The target was a ribosomal protein/NADH dehydrogenase domain-containing protein from Malassezia, or possibly one domain of it.

Target sequence: MARGARHAATVRAAIAALQADAPAHHMPALTQLVFHVPHKLDNPRLWDLMRRQLPKVVYANPQVDVQVAPTQPNEATSVRVHFANMPERTIVLGDKPASEILRELRTMGRFAHEQR

Starting minibinder: SFLAALLDFLENLDALAKEIEKTDSLSPEVKRKIARRLRKIAEDFLKYFVGPDSEAYRKFARRR

Structure prediction before any mutation:
Amino acid sequence: MARGARHAATVRAAIAALQADAPAHHMPALTQLVFHVPHKLDNPRLWDLMRRQLPKVVYANPQVDVQVAPTQPNEATSVRVHFANMPERTIVLGDKPASEILRELRTMGRFAHEQR
Amino acid sequence: SFLAALLDFLENLDALAKEIEKTDSLSPEVKRKIARRLRKIAEDFLKYFVGPDSEAYRKFARRR
Repeated sequence: MARGARHAATVRAAIAALQADAPAHHMPALTQLVFHVPHKLDNPRLWDLMRRQLPKVVYANPQVDVQVAPTQPNEATSVRVHFANMPERTIVLGDKPASEILRELRTMGRFAHEQR
Repeated sequence: SFLAALLDFLENLDALAKEIEKTDSLSPEVKRKIARRLRKIAEDFLKYFVGPDSEAYRKFARRR
């Protein structure tokens, strides 16, 4: 079956894209991401974010710590974003596409960098 | 299909970590840090959803 060989080729292509995109995703002020997720998770936006976008951030920012934590009852899935010299910010996943969540994160990262 | 999505996520992170360790475009220290970070994310999410005492988590942690 070619599935295994196709999977390896797909992962190598993903690494090439991560390498090409790394400068755009570098956020020197970013220190930590905390994913607040309900224990019974059925949010497809989180899975898309984790599979497609999070590796871009980790690859470009090896200094960043990533954690998972529970939500309060009835709280939506969110990402708490920590910067070195700025109060933490929160991105609520809601119905946002994963690419929009990444764009919000990058905007925060640029702003945090400008604050020094 | 929750378990299937979780396992797919974990397998994807592990595959990325393995391929990153093979790349020549980064220093050995940076490669190891990124790969370790990806695997820790996978481990922490598995532990969170299935618990630290689950067979699935214990099997995953032993492979490291």

Every structure and effect described here was predicted by a structural model, and however plausible, none was verified by experiment.

The first mutant, Leu6Val/Phe9His/Lys40Arg, was predicted to form a far less stable interface than the starting design, our incumbent. Leu6 and Phe9, on the binder's first helix, had both rested against the target's Trp47, with Phe9 also reaching its Met50 and Arg51. The binder's Lys40 had no steady partner. The model could not place this mutant reliably, perhaps because smaller or more polar side chains covered that patch poorly.

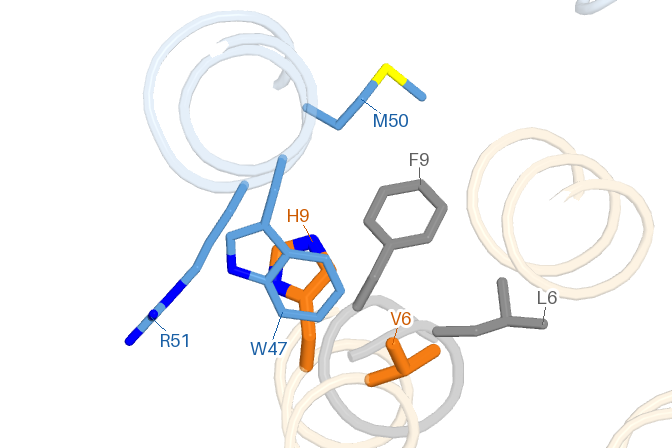
Phe9His and Leu6Val beside target Trp47, Met50 and Arg51, with old side chains in gray, new ones in orange and target residues in blue. In every panel, a dashed line is a polar contact in that particular model; the text counts only contacts that most of the models share.

For Leu6Phe/Ala15Ser/Arg37Val, predicted affinity was severely compromised, and no trustworthy complex emerged. The binder lost an alanine that had touched the target's Val11, and gained bulk beside its Trp47. It also gave up Arg37, on the second helix, which had formed a salt bridge with target Asp65 and hydrogen bonds to the backbone of Pro62 and Val64. Any of these changes could have been responsible.

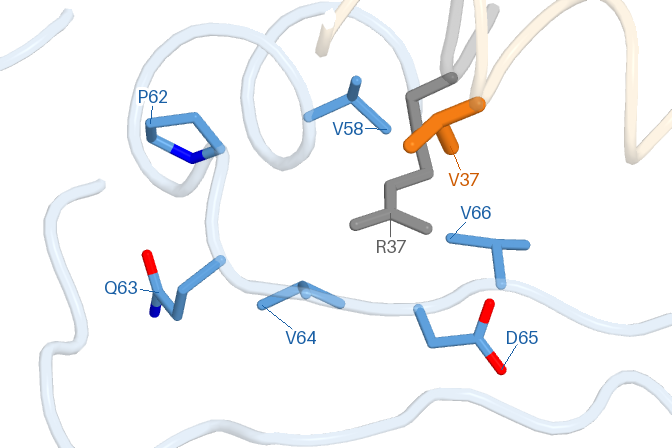
Arg37Val with target Val58, Pro62, Val64 and Asp65.

The binder with Leu16Val/Ile41Phe was expected to underperform the incumbent badly. Its Leu16 had lain against the target's Ile15 and Pro55, and its Ile41 against the target's Leu54 and Val66. Both replacements were hydrophobic, yet the binding position became uncertain, which suggested that shape mattered too: valine might have fallen short, or phenylalanine crowded its site.

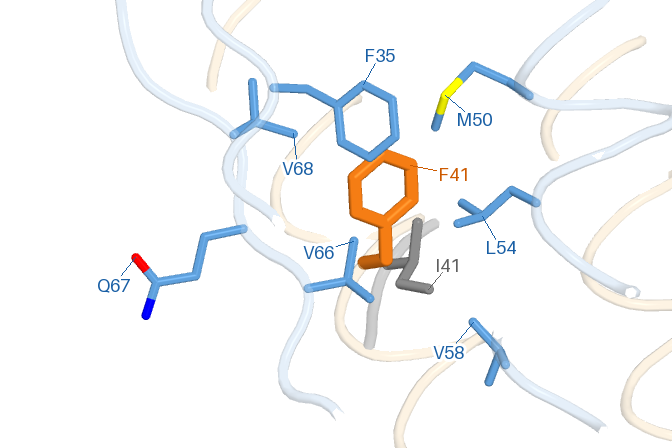
Ile41Phe among target Leu54, Val58 and Val66.

Under Phe2Arg/Phe9Tyr, interaction with the target was predicted to be strongly disfavoured. The binder's Phe2 had covered target Leu41 and Trp47, next to the patch held by Phe9. With no dependable model of the new complex, we could only infer that a charge, a hydroxyl or both were unwelcome on this largely nonpolar surface.

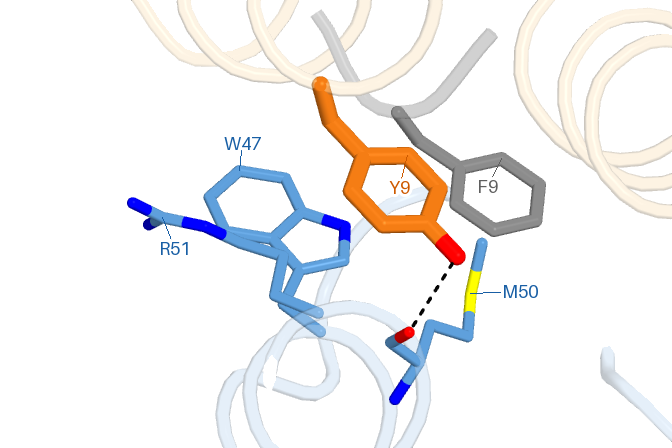
Phe9Tyr beside target Trp47, Met50 and Arg51.

As for Phe2Tyr/Glu19Asp/Phe45Met, it was predicted to bind much more loosely, with no settled position on the target. Besides adding a hydroxyl to the binder's Phe2, it shortened Glu19, which had leaned on target Val11 and Ile15. It also removed the ring of Phe45 from among the target's Phe35, Met50 and Val68, where flexible methionine may have been a poor substitute.

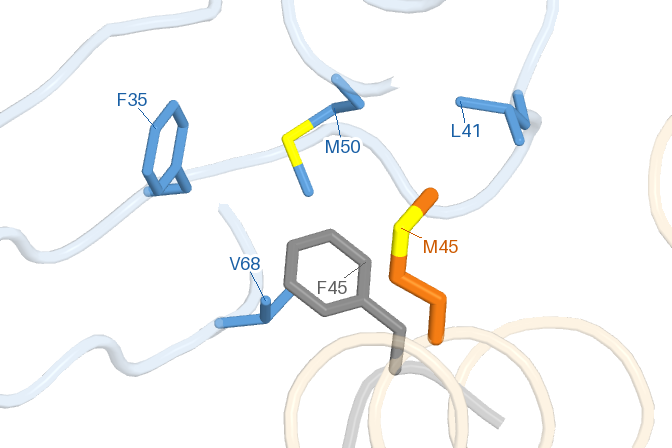
Phe45Met with target Phe35, Met50 and Val68.

The interface after Val30Thr was modelled as about as stable as before. Neither side chain, on the binder's second helix, touched the target steadily, which probably explained why a polar group of similar size made little difference. The binder's Ala15 slipped away from target Val11, and the incumbent stayed.

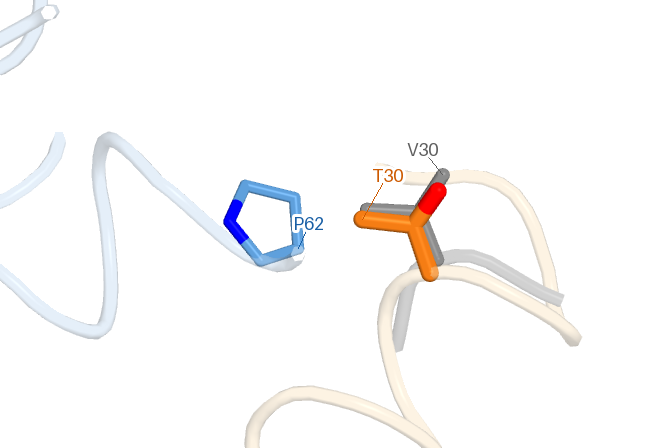
Val30Thr near target Pro62.

With Phe2Gln/Leu16Phe/Phe45Arg, computed affinity fell steeply, and the model found no convincing arrangement. Two of the binder's hydrophobic rings gave way to polar or charged groups, while Leu16 grew bulkier against target Ile15 and Pro55. Burying arginine among the target's Phe35, Met50 and Val68 would probably have been costly, though that change was not isolated.

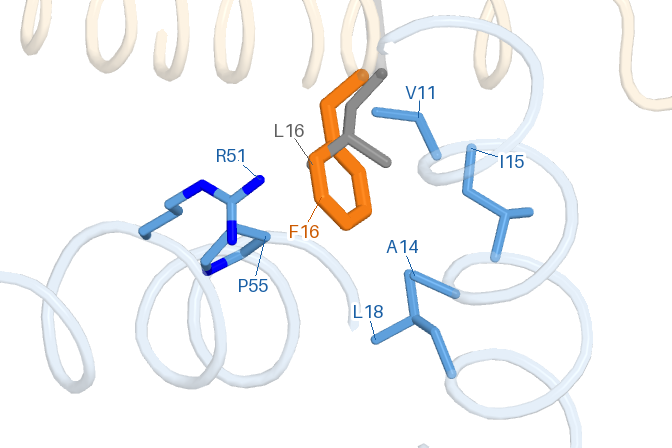
Leu16Phe with target Ile15, Leu18 and Pro55.

The Ala5Glu/Ala61Met mutant was predicted to outbind the incumbent, and took its place. The binder's Glu5 kept alanine's contact with target Trp47, while position 61, on the third helix, had no steady target contact before or after. A negative charge near the target's Arg51 might have helped, but the contacts did not explain the gain or show which change supplied it.

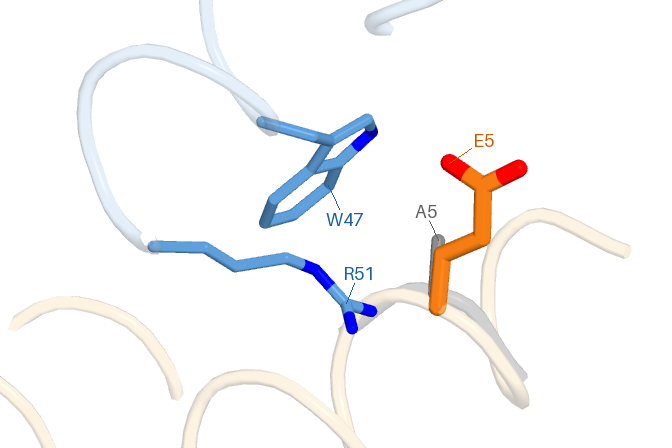
Ala5Glu beside target Trp47 and Arg51.

Under Phe45Ala/Phe49Met, the modelled interaction was heavily disfavoured. The binder's Ala45 lost target Phe35 and only grazed Met50 and Val68. Its Met49 kept the target's Val37 and Leu41 but traded His39 for Leu46. Next door, the binder's Tyr48 lost its hydrogen bond to the backbone of target Val37. Removing both rings had probably hollowed out this end of the interface.

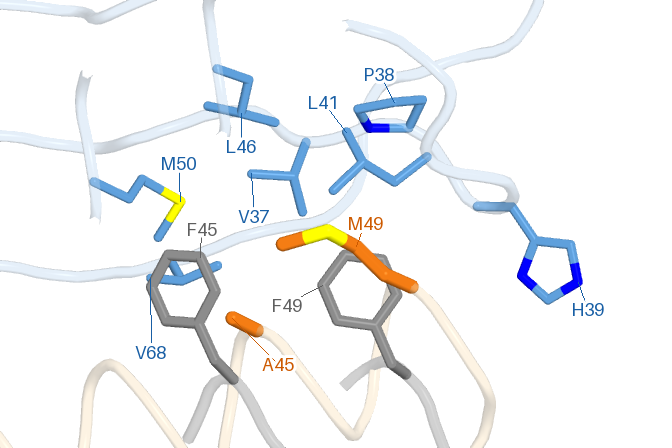
Phe49Met and Phe45Ala with target Val37, His39, Leu41, Met50 and Val68.

Next came Arg37Asn, which was predicted to bind more tightly and became the incumbent. The binder's asparagine kept a hydrogen bond to the backbone of target Pro62 but gave up arginine's contacts with Val58 and Val64. Its neighbours stepped in: binder Lys40 paired with target Asp65 and hydrogen-bonded to the backbone of Val66, while binder Ile41 reached target Val58. The shorter side chain may have made room for them.

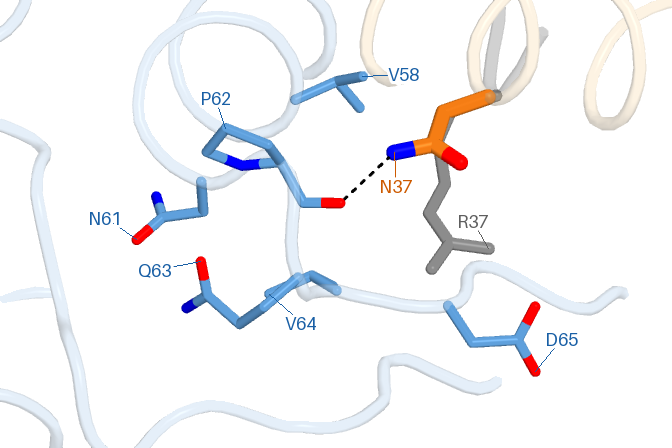
Arg37Asn with target Val58, Pro62, Val64 and Asp65.

After Phe2Tyr alone, the predicted interface was roughly as stable as the incumbent's. The binder's tyrosine stayed against target Leu41 and exchanged Trp47 for Asp42. A salt bridge that binder Glu5 had by now formed with target Arg51 gave way to a backbone hydrogen bond. This end of the helix seemed able to accommodate a hydroxyl, but the change was not kept.

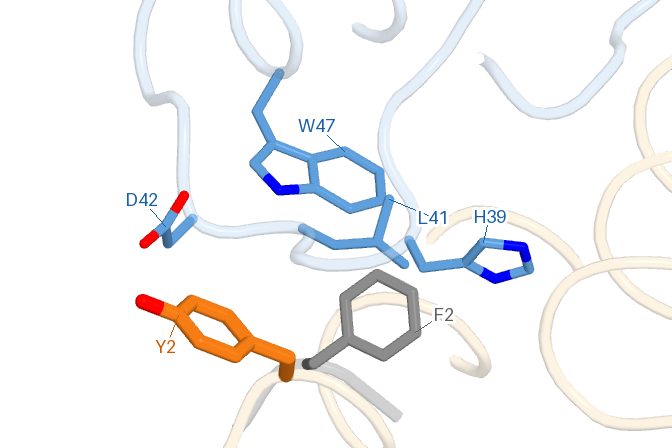
Phe2Tyr with target Leu41, Asp42 and Trp47.

For Tyr48Val, predicted affinity was essentially unaltered, and the incumbent stood. The binder lost tyrosine's hydrogen bond to the backbone of target Val37, but valine still touched Val37, Val68, Ala69 and Pro70, and its backbone bonded to the target's His39. Binder Asp44 also found the backbone of target Val68. A small hydrophobic group apparently sufficed here.

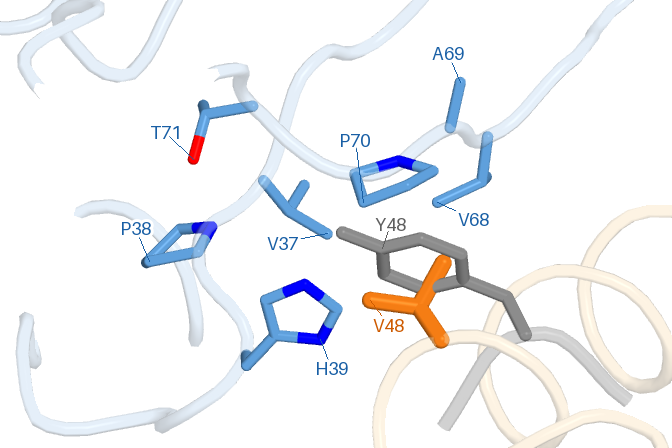
Tyr48Val with target Val37, His39, Val68, Ala69 and Pro70.

The binder carrying Phe2Arg/Phe45Lys was expected to fall far short of the incumbent, and could not be positioned with any certainty. Positive charges replaced the ring beside target Leu41 and Trp47 and the ring among target Phe35, Met50 and Val68. Neither hydrophobic site offered much to repay the cost of stripping water from a charge.

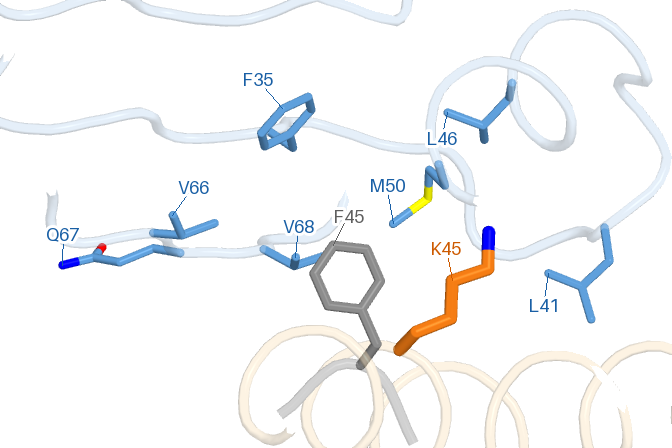
Phe45Lys among target Phe35, Met50 and Val68.

Under Phe9His/Lys40Arg, binding was predicted to be greatly disfavoured. The binder's His9 still touched target Trp47, Met50 and Arg51, though with a more polar ring. Its Arg40 kept the salt bridge to target Asp65 but lost the bond to the backbone of Val66, and binder Glu5 lost its salt bridge to target Arg51. These shifts did not clearly account for so large a drop.

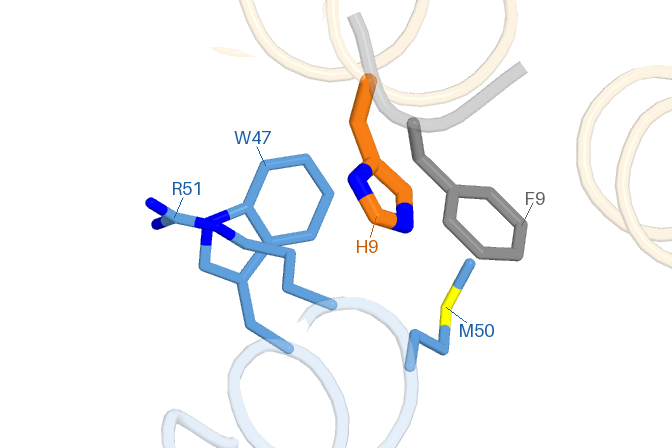
Phe9His with target Trp47, Met50 and Arg51.

Turning to Lys40Arg/Tyr48Val, the model had it binding much like the incumbent, which remained in place. The binder's Arg40 again held target Asp65, and touched Gln67 instead of bonding to Val66, while its Val48 behaved as before. Arginine was therefore tolerable in this company, which cast suspicion on the histidine in the preceding mutant.

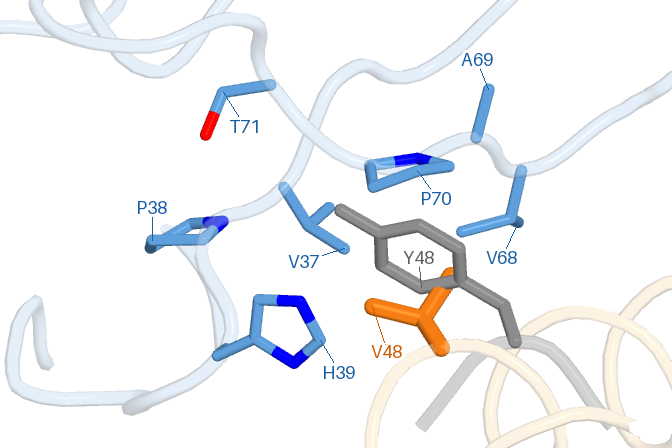
Tyr48Val beside target Val37, His39, Val68 and Pro70.

The interface after Leu6Thr/Ala15Pro was computed to be far less stable. The binder's Thr6 still met target Trp47, but Pro15 only brushed the target's His7 and Val11, where alanine had sat. Further away, binder Lys40 let go of target Asp65 and Val66. Proline lacks the backbone hydrogen a helix needs and may have distorted this one, although the polar threonine could also have contributed.

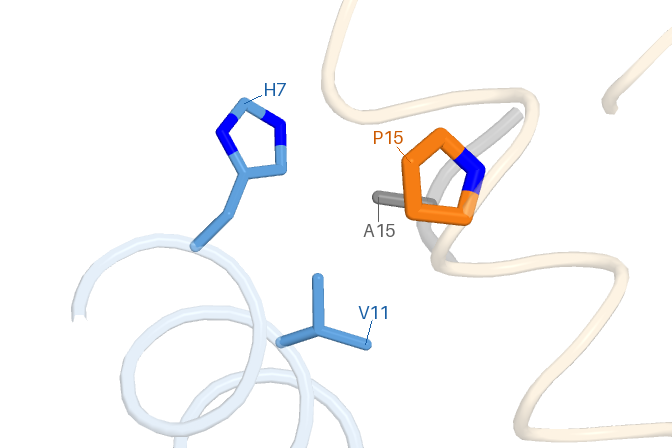
Ala15Pro near target His7 and Val11.

With Leu10Ala/Asn12Leu/Thr23Asp, predicted affinity improved, and we had a new incumbent. The binder's Asn12 had by this stage been only skimming target Arg51, whereas Leu12 lay against both Arg6 and Arg51, presumably along their nonpolar stems. In the binder's loop, Asp23 restored a hydrogen bond to target Gln19 that threonine had made in the starting design but since lost. Binder position 10 had no steady target contact either way. Both new interactions plausibly helped, but neither was tested alone.

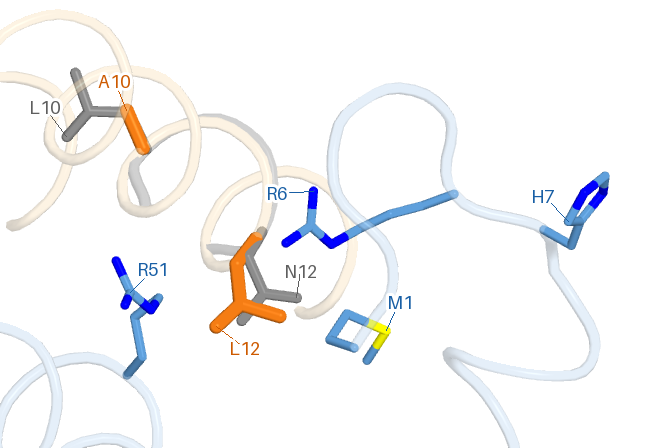
Asn12Leu and Leu10Ala with target Arg6 and Arg51.

The Leu7Val/Phe9His/Tyr48Val mutant was predicted to roughly match this incumbent, and was not adopted. Binder position 7 stayed clear of the target, and Val48 kept target Val68, Ala69 and Pro70. The binder's His9 lost target Met50 but hydrogen-bonded to the backbone of Arg51, while binder Glu5 and Asp8 lost their salt bridges to that arginine. The new bond, or fresh contacts such as binder Leu13 with target Pro55, may have compensated.

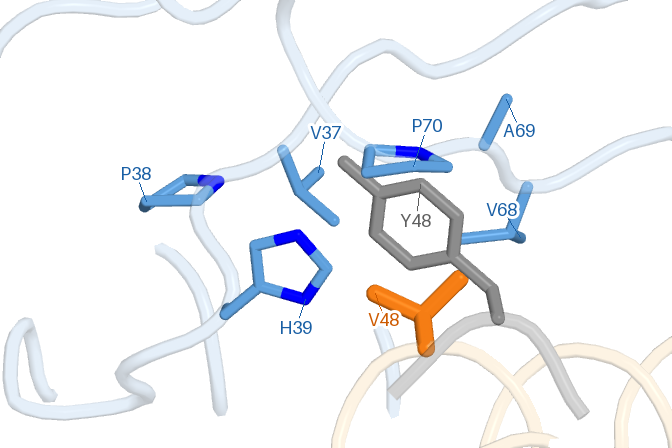
Tyr48Val with target His39, Val68, Ala69 and Pro70.

Under Phe9His alone, the predicted interaction was disfavoured, and the incumbent held. The binder's histidine touched target Trp47, Met50 and Arg51, as phenylalanine had, without the preceding mutant's hydrogen bond. Binder Asp8 lost its salt bridge to target Arg51, and binder Ile41 and Phe45 lost target Val66 and Phe35, respectively. Histidine thus seemed a poorer fit, at a cost that depended on the surrounding changes.

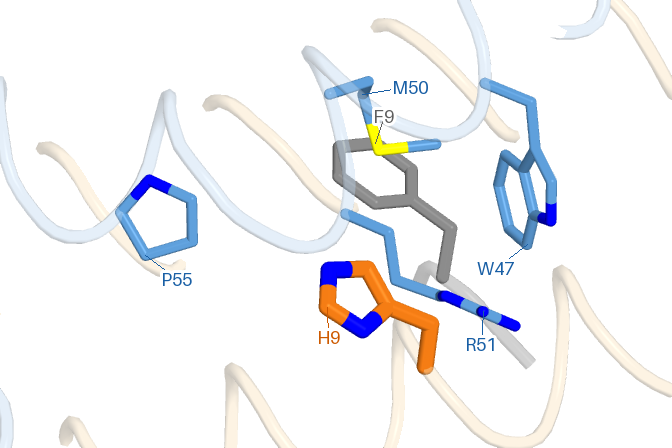
Phe9His beside target Trp47, Met50, Arg51 and Pro55.

The best design overall therefore carried Ala5Glu/Leu10Ala/Asn12Leu/Thr23Asp/Arg37Asn/Ala61Met. It was predicted to bind far better than the starting design, with a confidently modelled interface.

Final sequence: SFLAELLDFAELLDALAKEIEKDDSLSPEVKRKIARNLRKIAEDFLKYFVGPDSEAYRKFMRRR

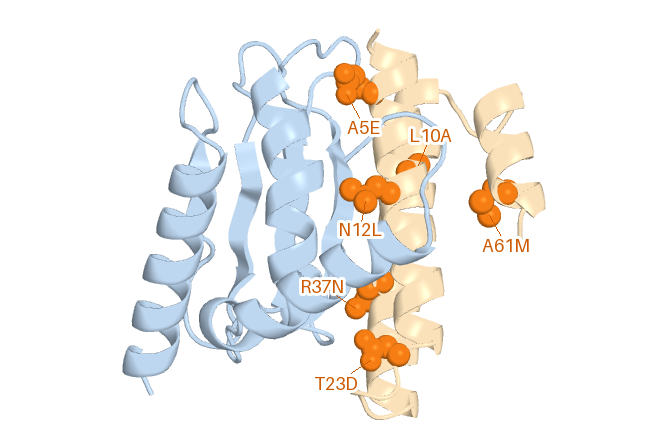
The whole final complex, with the target in pale blue, the binder in pale orange and side chains that differ from the start as orange spheres.

So what did this target want? The predictions favoured a continuous hydrophobic face across two binder helices. On the first, Phe2, Leu6 and Phe9 gathered around the target's Trp47, with tyrosine acceptable at position 2 and phenylalanine preferred at 9. The binder's Leu16, Ile20, Leu26, Ile34, Leu38 and Ile41 covered the stretch formed by target Ile15, Leu54, Pro55, Val58 and Tyr59. On the second helix, the rings of Phe45 and Phe49 met the target's Phe35, Val37, Met50 and Val68, while binder position 48 accepted either tyrosine or valine.

Around that face, the favoured design set the binder's acidic Glu5 and Asp8 and nonpolar Leu12 against target Arg51, and its Asp23 and Ser25 against target Gln19. The clearest single gain came from a short, polar asparagine at binder position 37, bonding to the backbone of target Pro62 and leaving target Asp65 to a basic side chain at binder position 40.

The predictions argued against histidine at binder position 9. They also cautioned against charge at 2 or 45, losing the ring at 45, resizing 6, 16 or 41, and proline within the first helix, although those warnings all came from mutants with several changes at once.